# Mutating a nanobody against the bacterial toxin HigB-1

The site considered here on HigB-1, a bacterial toxin, is a largely helical surface where acidic and basic side chains lie among nonpolar ones. A binder must displace water from this mixed surface and repay the cost through shape and polar complementarity.

Target sequence: MLWVSIVSANCPLDVLRILLLPYLLMILNYADKKTEKFAKGQFVKAFQGFEDQAEKRLAILNAATSLNDLRSLPSNRLESLRGDRAGQYSIRINQQYRICFKWPEDQQGASDVEIVDYH

Starting nanobody sequence: QVQLQESGGGLVQAGGSLRLSCAASGSSGRIVLMGWYRQAPGKQRELLASIGRDGGTNYADSVKDRFTISRDNAKNTVYLQINSLKPEDTAVYYCNSIVRDSGGGFYDYWGQGTQVTVSS

Folding the sequences together gives this model.
Amino acid sequence: MLWVSIVSANCPLDVLRILLLPYLLMILNYADKKTEKFAKGQFVKAFQGFEDQAEKRLAILNAATSLNDLRSLPSNRLESLRGDRAGQYSIRINQQYRICFKWPEDQQGASDVEIVDYH
Amino acid sequence: QVQLQESGGGLVQAGGSLRLSCAASGSSGRIVLMGWYRQAPGKQRELLASIGRDGGTNYADSVKDRFTISRDNAKNTVYLQINSLKPEDTAVYYCNSIVRDSGGGFYDYWGQGTQVTVSS
Repeated sequence: MLWVSIVSANCPLDVLRILLLPYLLMILNYADKKTEKFAKGQFVKAFQGFEDQAEKRLAILNAATSLNDLRSLPSNRLESLRGDRAGQYSIRINQQYRICFKWPEDQQGASDVEIVDYH
Repeated sequence: QVQLQESGGGLVQAGGSLRLSCAASGSSGRIVLMGWYRQAPGKQRELLASIGRDGGTNYADSVKDRFTISRDNAKNTVYLQINSLKPEDTAVYYCNSIVRDSGGGFYDYWGQGTQVTVSS
């Protein structure tokens, strides 16, 4: 990569990406307090039993820079939602729970992130 | 501060196989997800496969039948077995790790990449 060659005589790629980090801000905000607490590493009783699955899917959402990143992974089962959640998207945690979110067109991160019981 | 070291790339004839390795080291939070990406010249970086702490795997459709991700949790190492290689698989292959620190933040670490070149 040409960019690495120009900058990196003494600087490893990981450090350069950290220094240039829009991706540390990928999740912009949360729609509810339970999801925010969980995302901050706190115990949430309502999510008991699927914490590792939820953490994995939050990590995938956090790493995405576009909806295409989410779409390229079929296990996300990315959906554009309708009805009361029109304008939102979801990715699946498991057969019962999803992460719902908005993706503002001028942002590189999800907003209004919420773990939702879709049962 | 996690460091990722890829290995196992090289030149291989079409139809051949390679096994890529990525060892994670350094002081750490909790590694939540590890994955493999590739980037061919002039193309966007593409996710190939990822694996979570629970061992659950995710694959892009383009490689689902030919690539296998696995993980040694004791060594914080992931492997990508890449079979039935085609010239269009020629790319730099990158390892990625997502780490959650004690404050709940996610950190995204990348390796330097390893070149895979498939000759016809």

All structures and effects on binding reported here come from computation rather than experiment. Residues are numbered sequentially along each chain, without an antibody numbering scheme. Each trial mutates the template, the best design up to that point, and is compared with it.

## Trial 1: aspartate 54 to asparagine and isoleucine 98 to leucine

The binder's Asp54, in CDR2, grazes target Gln53 and Lys56, while its Ile98, in CDR3, rests against target Ala59. With both mutations, the binder should bind far less avidly than the template, which is kept. No reliable bound structure emerges. Either the lost charge or the relocated side-chain branch could be responsible.

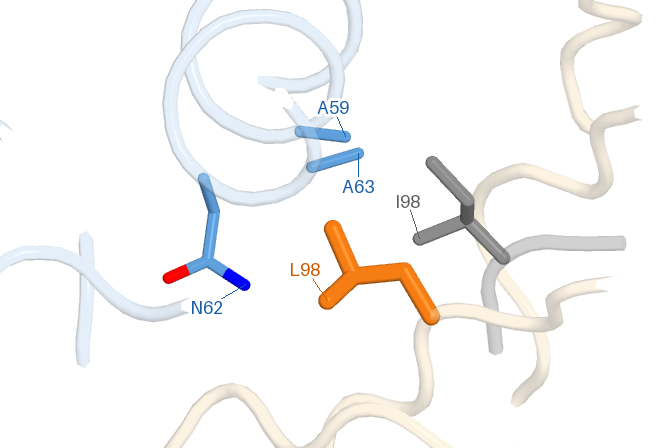
Isoleucine 98 to leucine near target Ala59, Asn62 and Ala63, with the old side chain gray, the new one orange and target residues blue. These views use one predicted model apiece and draw its polar contacts as dashes; some don't hold up in repeat predictions, and the text doesn't count them.

## Trial 2: isoleucine 98 to arginine and glycine 103 to phenylalanine

Both positions lie in CDR3, where Ile98 meets target Ala59 and Gly103 brushes target Lys40. This variant is likely a much looser binder than the template and is dropped. Its placement is uncertain. Arginine may bring charge to a nonpolar contact, and phenylalanine may crowd or stiffen the loop, but the effects cannot be separated.

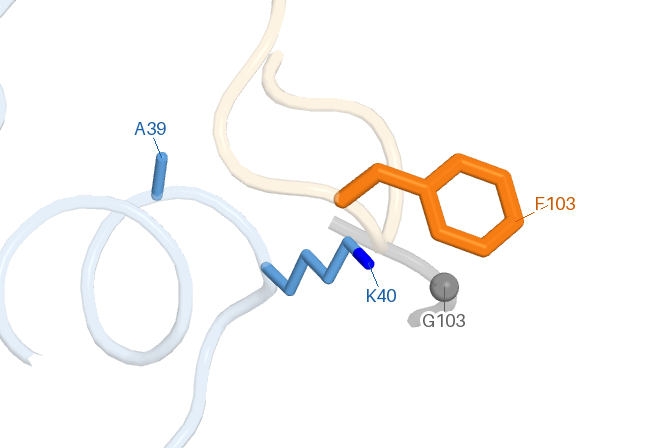
Glycine 103 to phenylalanine, overlaid on the template's pose, beside target Ala39 and Lys40.

## Trial 3: tyrosine 107 to valine

The binder's Tyr107, in CDR3, has no persistent contact with the target. After the mutation, the binder is predicted to hold on about as tightly as the template, which stays. Val107 also finds no steady partner, suggesting that the ring contributes little.

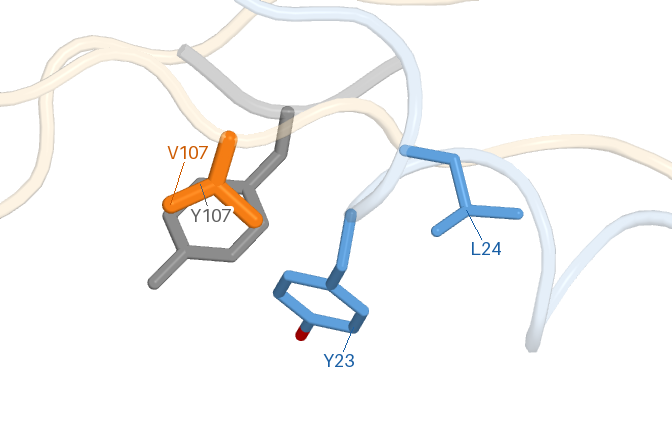
Tyrosine 107 to valine, shown with target Tyr23 and Leu24.

## Trial 4: phenylalanine 106 to threonine

Phe106 in CDR3 lies against target Leu58, Ala59 and Asn62. The binder with threonine should bind far less avidly than the template and is discarded. Its bound geometry cannot be modelled reliably. A small, partly polar side chain probably leaves uncovered the surface that the ring shields from water.

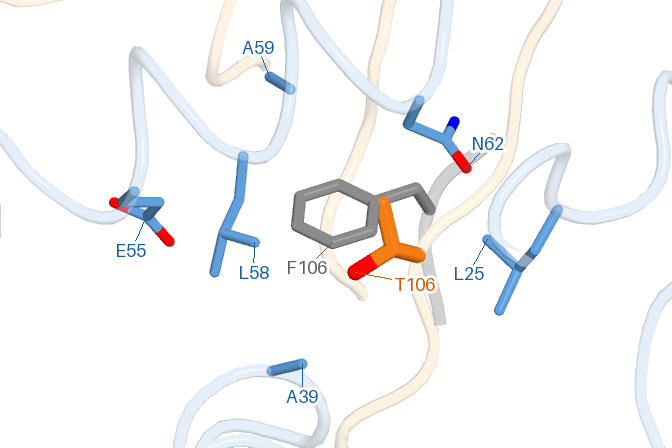
Phenylalanine 106 to threonine among target Leu25, Ala39, Glu55, Leu58, Ala59 and Asn62.

## Trial 5: glycine 56 to alanine and isoleucine 98 to lysine

Gly56 in CDR2 skims target Lys56, and the binder's Ile98 sits against target Ala59. Binding is likely far looser than the template's, so neither mutation is kept. No dependable pose results. Lysine plausibly suits an alanine surface poorly, although every change at position 98 so far has come with a second mutation.

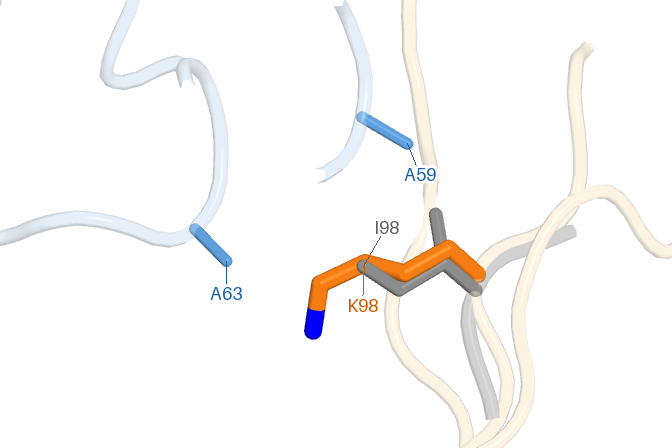
Isoleucine 98 to lysine beside target Ala59 and Ala63.

## Trial 6: arginine 100 to phenylalanine

Arg100 in CDR3 donates hydrogen bonds to the backbone of target Phe38 and Ala39, and lies along target Glu55, forming a salt bridge with it. After the mutation, the binder is predicted to hold on more loosely than the template, which remains. The new pose is uncertain, but phenylalanine has neither the donors nor the charge to reproduce these polar interactions.

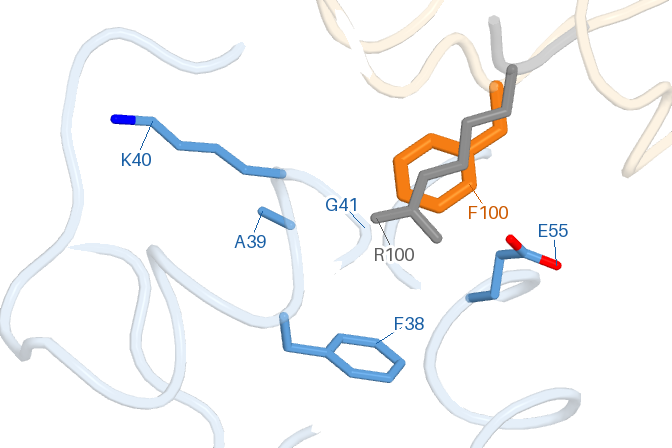
Arginine 100 to phenylalanine, overlaid on the template's pose, with target Phe38, Ala39, Lys40, Gly41 and Glu55.

## Trial 7: tyrosine 59 to leucine

Tyr59 in CDR2 makes only glancing contact with target Leu73 and Pro74. The binder with leucine should bind as avidly as the template, which is retained. Leu59 lightly touches the same residues and target Ser72, whose backbone gains a hydrogen bond with that of binder Asp61. The position appears peripheral.

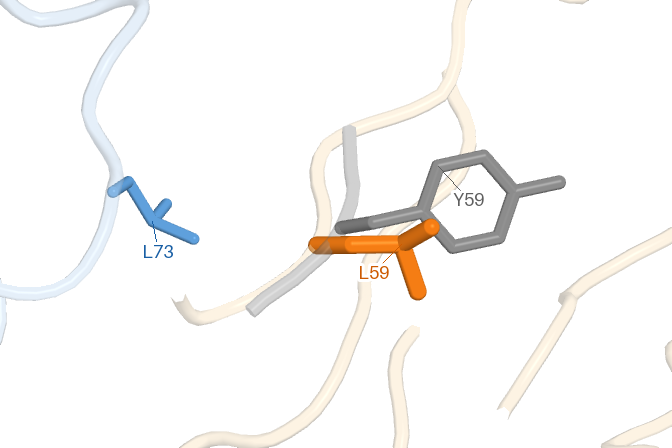
Tyrosine 59 to leucine near target Leu73.

## Trial 8: valine 99 to isoleucine

Val99 in CDR3 has no lasting contact with the target. The variant is likely on par with the template and is not adopted. Ile99 also stays clear, so its extra carbon presumably buries no target surface. Binder Arg53 gains a salt bridge with target Glu55, without evident benefit.

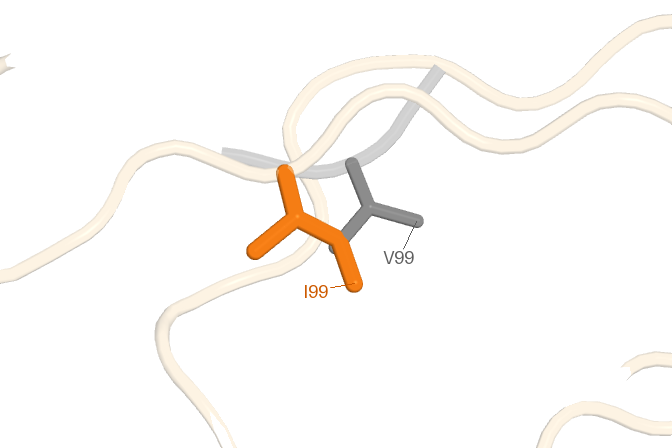
Valine 99 to isoleucine, with no target residue close enough to draw.

## Trial 9: aspartate 108 to valine

Asp108 in CDR3 just reaches target Arg17 and Tyr23. After the mutation, the binder is predicted to hold on more tightly than the template, and it becomes the new template.

The pose shifts, and Val108 settles against target Asn62. Binder Arg53 gains salt bridges with target Asp52 and Glu55, and binder Ala60 meets target Ser72. Valine is easier to remove from water than a poorly paired carboxylate, which may permit closer seating, though the benefit could also arise elsewhere in the shifted interface.

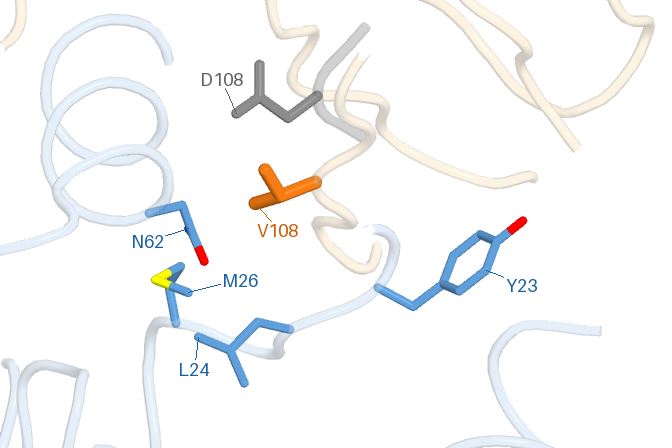
Aspartate 108 to valine with target Tyr23, Leu24, Met26 and Asn62.

## Trial 10: arginine 53 to valine and phenylalanine 106 to valine

Arg53 in CDR2 pairs with target Asp52 and Glu55, while binder Phe106 covers target Ala39, Leu58, Ala59 and Asn62. The double mutant should bind far less avidly than the template and is set aside. It has no trustworthy pose. The threonine trial makes lost bulk at position 106 a plausible cause, but the part played by Arg53 is unresolved.

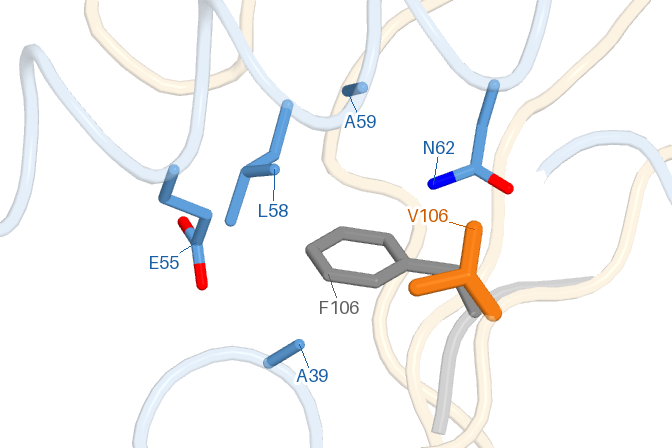
Phenylalanine 106 to valine, overlaid on the template's pose, with target Ala39, Glu55, Leu58, Ala59 and Asn62.

## Trial 11: asparagine 58 to glutamate

Asn58 in CDR2 rests on target Leu73 and hydrogen-bonds to target Ser75. The variant is likely a tighter binder than the template and replaces it, carrying Val108 forward.

Glu58 preserves both interactions, lies against target Lys56 and forms salt bridges with target Lys56 and Arg57. The gain probably comes from bringing a carboxylate to this basic patch while keeping the existing hydrogen bond.

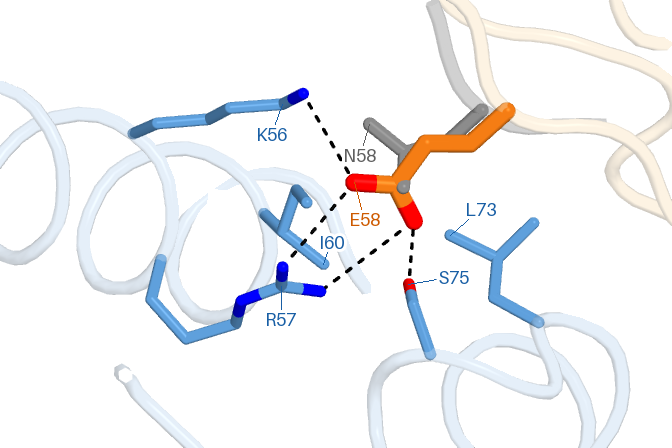
Asparagine 58 to glutamate with target Lys56, Arg57, Ile60, Leu73 and Ser75.

## Trial 12: glutamate 58 to aspartate

The binder's Glu58 engages target Lys56, Arg57, Leu73 and Ser75. With the side chain shortened by one carbon, the binder is predicted to hold on more loosely than the template, so glutamate stays.

Asp58 keeps the salt bridges and the Leu73 and Ser75 contacts, but no longer lies along target Lys56, which binder Leu33 now meets. The framework's Leu47 loses its packing and backbone hydrogen bond with target Asp69. The shorter acid may reach its partners only at the expense of the neighboring fit.

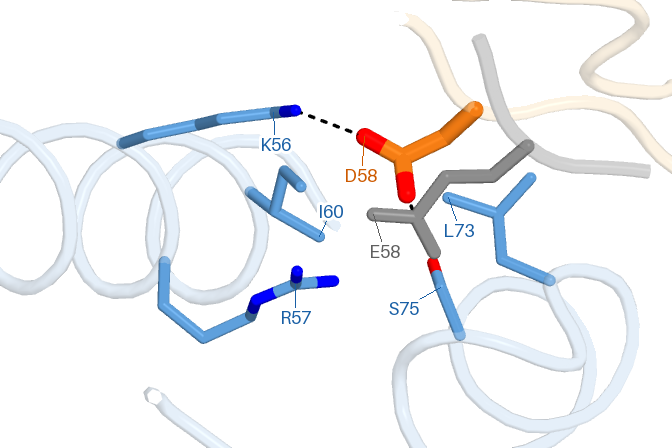
Glutamate 58 to aspartate with target Lys56, Arg57, Ile60, Leu73 and Ser75.

## Trial 13: tyrosine 107 to histidine

In this template, binder Tyr107 brushes target Pro22 and Tyr23. The binder with histidine should bind about as avidly as the template, which is unchanged. His107 makes no stable contact. As with valine, the result suggests that this side chain matters little to the interface.

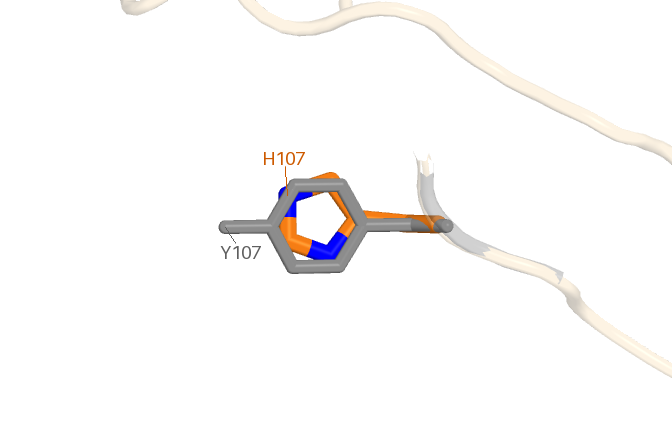
Tyrosine 107 to histidine, with the template overlaid on the new pose and no target residue close enough to draw.

## Trial 14: phenylalanine 106 to lysine

Binder Phe106 now spans target Ala39, Glu55, Leu58, Ala59 and Asn62. The variant is likely much looser than the template and is not kept.

Lys106 only grazes these residues and target Leu25, forming no salt bridge with Glu55. Binder Arg45 gains a hydrogen bond to target Thr65, but binder Leu47 releases target Asp69 and binder Arg100 loses its bond to target Phe38. A charged, flexible chain seems a poor cover for this largely nonpolar patch.

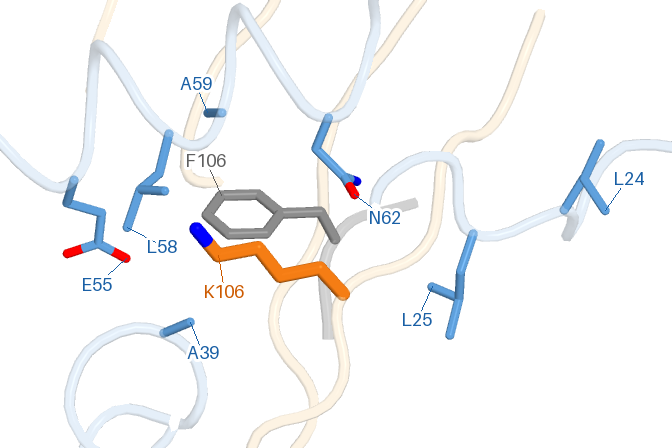
Phenylalanine 106 to lysine among target Leu24, Leu25, Ala39, Glu55, Leu58, Ala59 and Asn62.

## Trial 15: glutamate 58 to tyrosine

Binder Glu58 pairs with target Lys56 and Arg57 and contacts target Leu73 and Ser75. After the mutation, the binder is predicted to hold on far more loosely than the template, which stands. No reliable complex is obtained. Tyrosine removes the charge, but since neutral asparagine supports a defined pose, the ring's bulk probably contributes too.

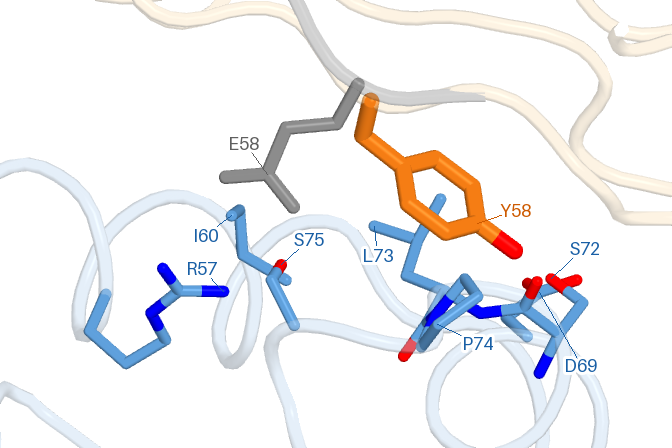
Glutamate 58 to tyrosine, overlaid on the template's pose, with target Arg57, Ile60, Asp69, Ser72, Leu73, Pro74 and Ser75.

## Trial 16: isoleucine 98 to methionine

Binder Ile98 sits against target Ala59 and Ala63. The binder with methionine should bind less avidly than the template, so isoleucine remains.

Met98 keeps both contacts and extends to target Asn62. Binder Arg100 picks up target Gly41 but loses its hydrogen bond to target Phe38 and its packing against target Glu55, while binder Phe106 leaves target Ala59. The longer side chain appears to displace its CDR3 neighbors.

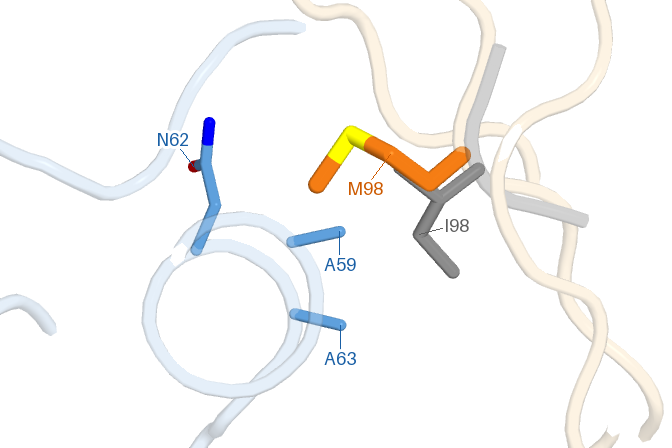
Isoleucine 98 to methionine with target Ala59, Asn62 and Ala63.

## Trial 17: phenylalanine 106 to leucine

The ring of binder Phe106 contacts target Ala39, Glu55, Leu58, Ala59 and Asn62. The variant is likely on par with the template, and phenylalanine is retained.

Leu106 touches target Leu25, Ala39 and Asn62 only lightly. Binder Val108 gains contact with target Asn62, and binder Arg100 loses its bond to target Phe38. These sparser contacts do not readily explain the tie. Set beside threonine, valine and lysine, leucine suggests that nonpolar bulk matters more than aromaticity.

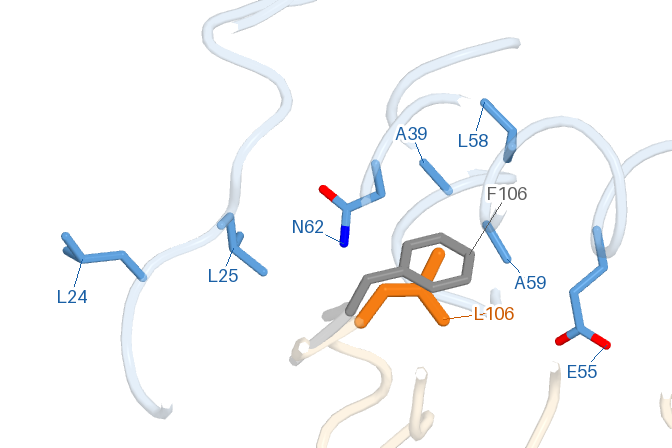
Phenylalanine 106 to leucine among target Leu24, Leu25, Ala39, Glu55, Leu58, Ala59 and Asn62.

## Trial 18: arginine 53 to glutamate and isoleucine 98 to valine

Binder Arg53 forms salt bridges with target Asp52 and Glu55, and binder Ile98 rests on target Ala59 and Ala63. After both mutations, the binder is predicted to hold on far more tightly than the template, and it becomes the new template.

Val98 keeps both alanine contacts, binder Val108 gains contact with target Asn62, and binder Tyr109 leaves target Pro22. Glu53 gives up the salt bridges and sits near the like charge of target Glu55, so the contacts do not explain the improvement. A smaller residue at position 98 may let CDR3 sit closer, but neither mutation is tested alone and neither can be credited.

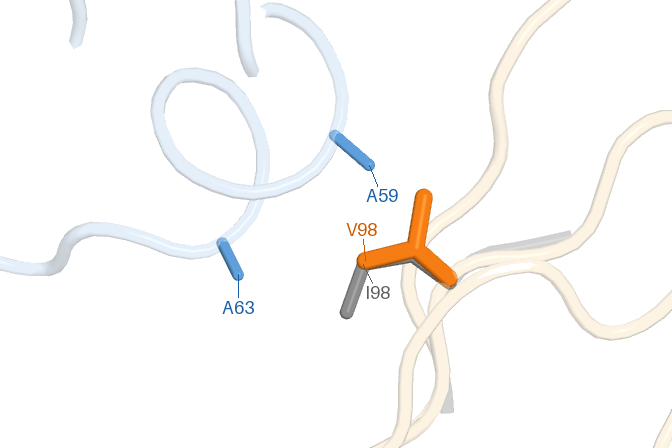
Isoleucine 98 to valine against target Ala59 and Ala63.

## The final design

The best design overall combines arginine 53 to glutamate, asparagine 58 to glutamate, isoleucine 98 to valine and aspartate 108 to valine. It is predicted to bind far more tightly than the starting nanobody, through a confidently modelled interface.

Final sequence: QVQLQESGGGLVQAGGSLRLSCAASGSSGRIVLMGWYRQAPGKQRELLASIGEDGGTEYADSVKDRFTISRDNAKNTVYLQINSLKPEDTAVYYCNSVVRDSGGGFYVYWGQGTQVTVSS

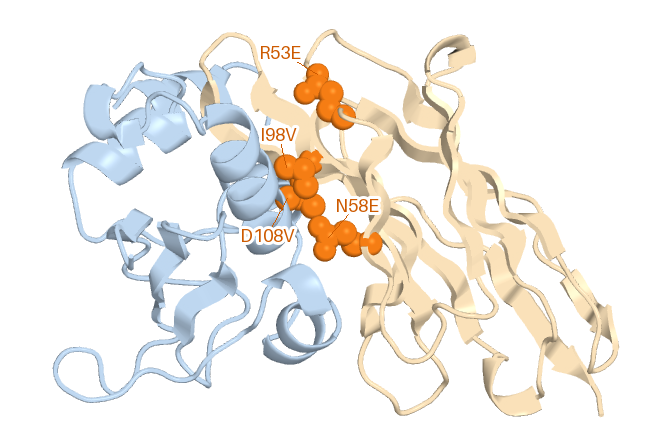
The final complex, with the target pale blue, the binder pale orange and side chains that differ from the start as orange spheres.

## What the predictions favor at this site

The predictions favor nonpolar CDR3 side chains along the target helix that carries Leu58, Ala59, Asn62 and Ala63. Binder position 106 suits a large hydrophobe, phenylalanine or leucine, and position 108 suits valine better than aspartate. Position 98 appears to prefer a compact residue branched near the backbone, valine or isoleucine.

Charged residues flank this patch. Binder Arg100 joins target Glu55 to the backbone of target Phe38 and Ala39, and binder Arg30 also pairs with Glu55. Binder position 58 favors glutamate, which offers both charge and reach toward target Lys56 and Arg57. Framework residues extend the interface, with Tyr37 at target Ala63, Leu47 at target Asp69 and Leu73, and Trp110 at target Thr65.

Binder positions 59, 99 and 107 tolerate the substitutions tried, and the preference at 53 is unresolved. The predictions argue against small or charged residues at 106, longer side chains at 98, a shorter acid or bulky ring at 58, and replacing Arg100 with a nonpolar ring.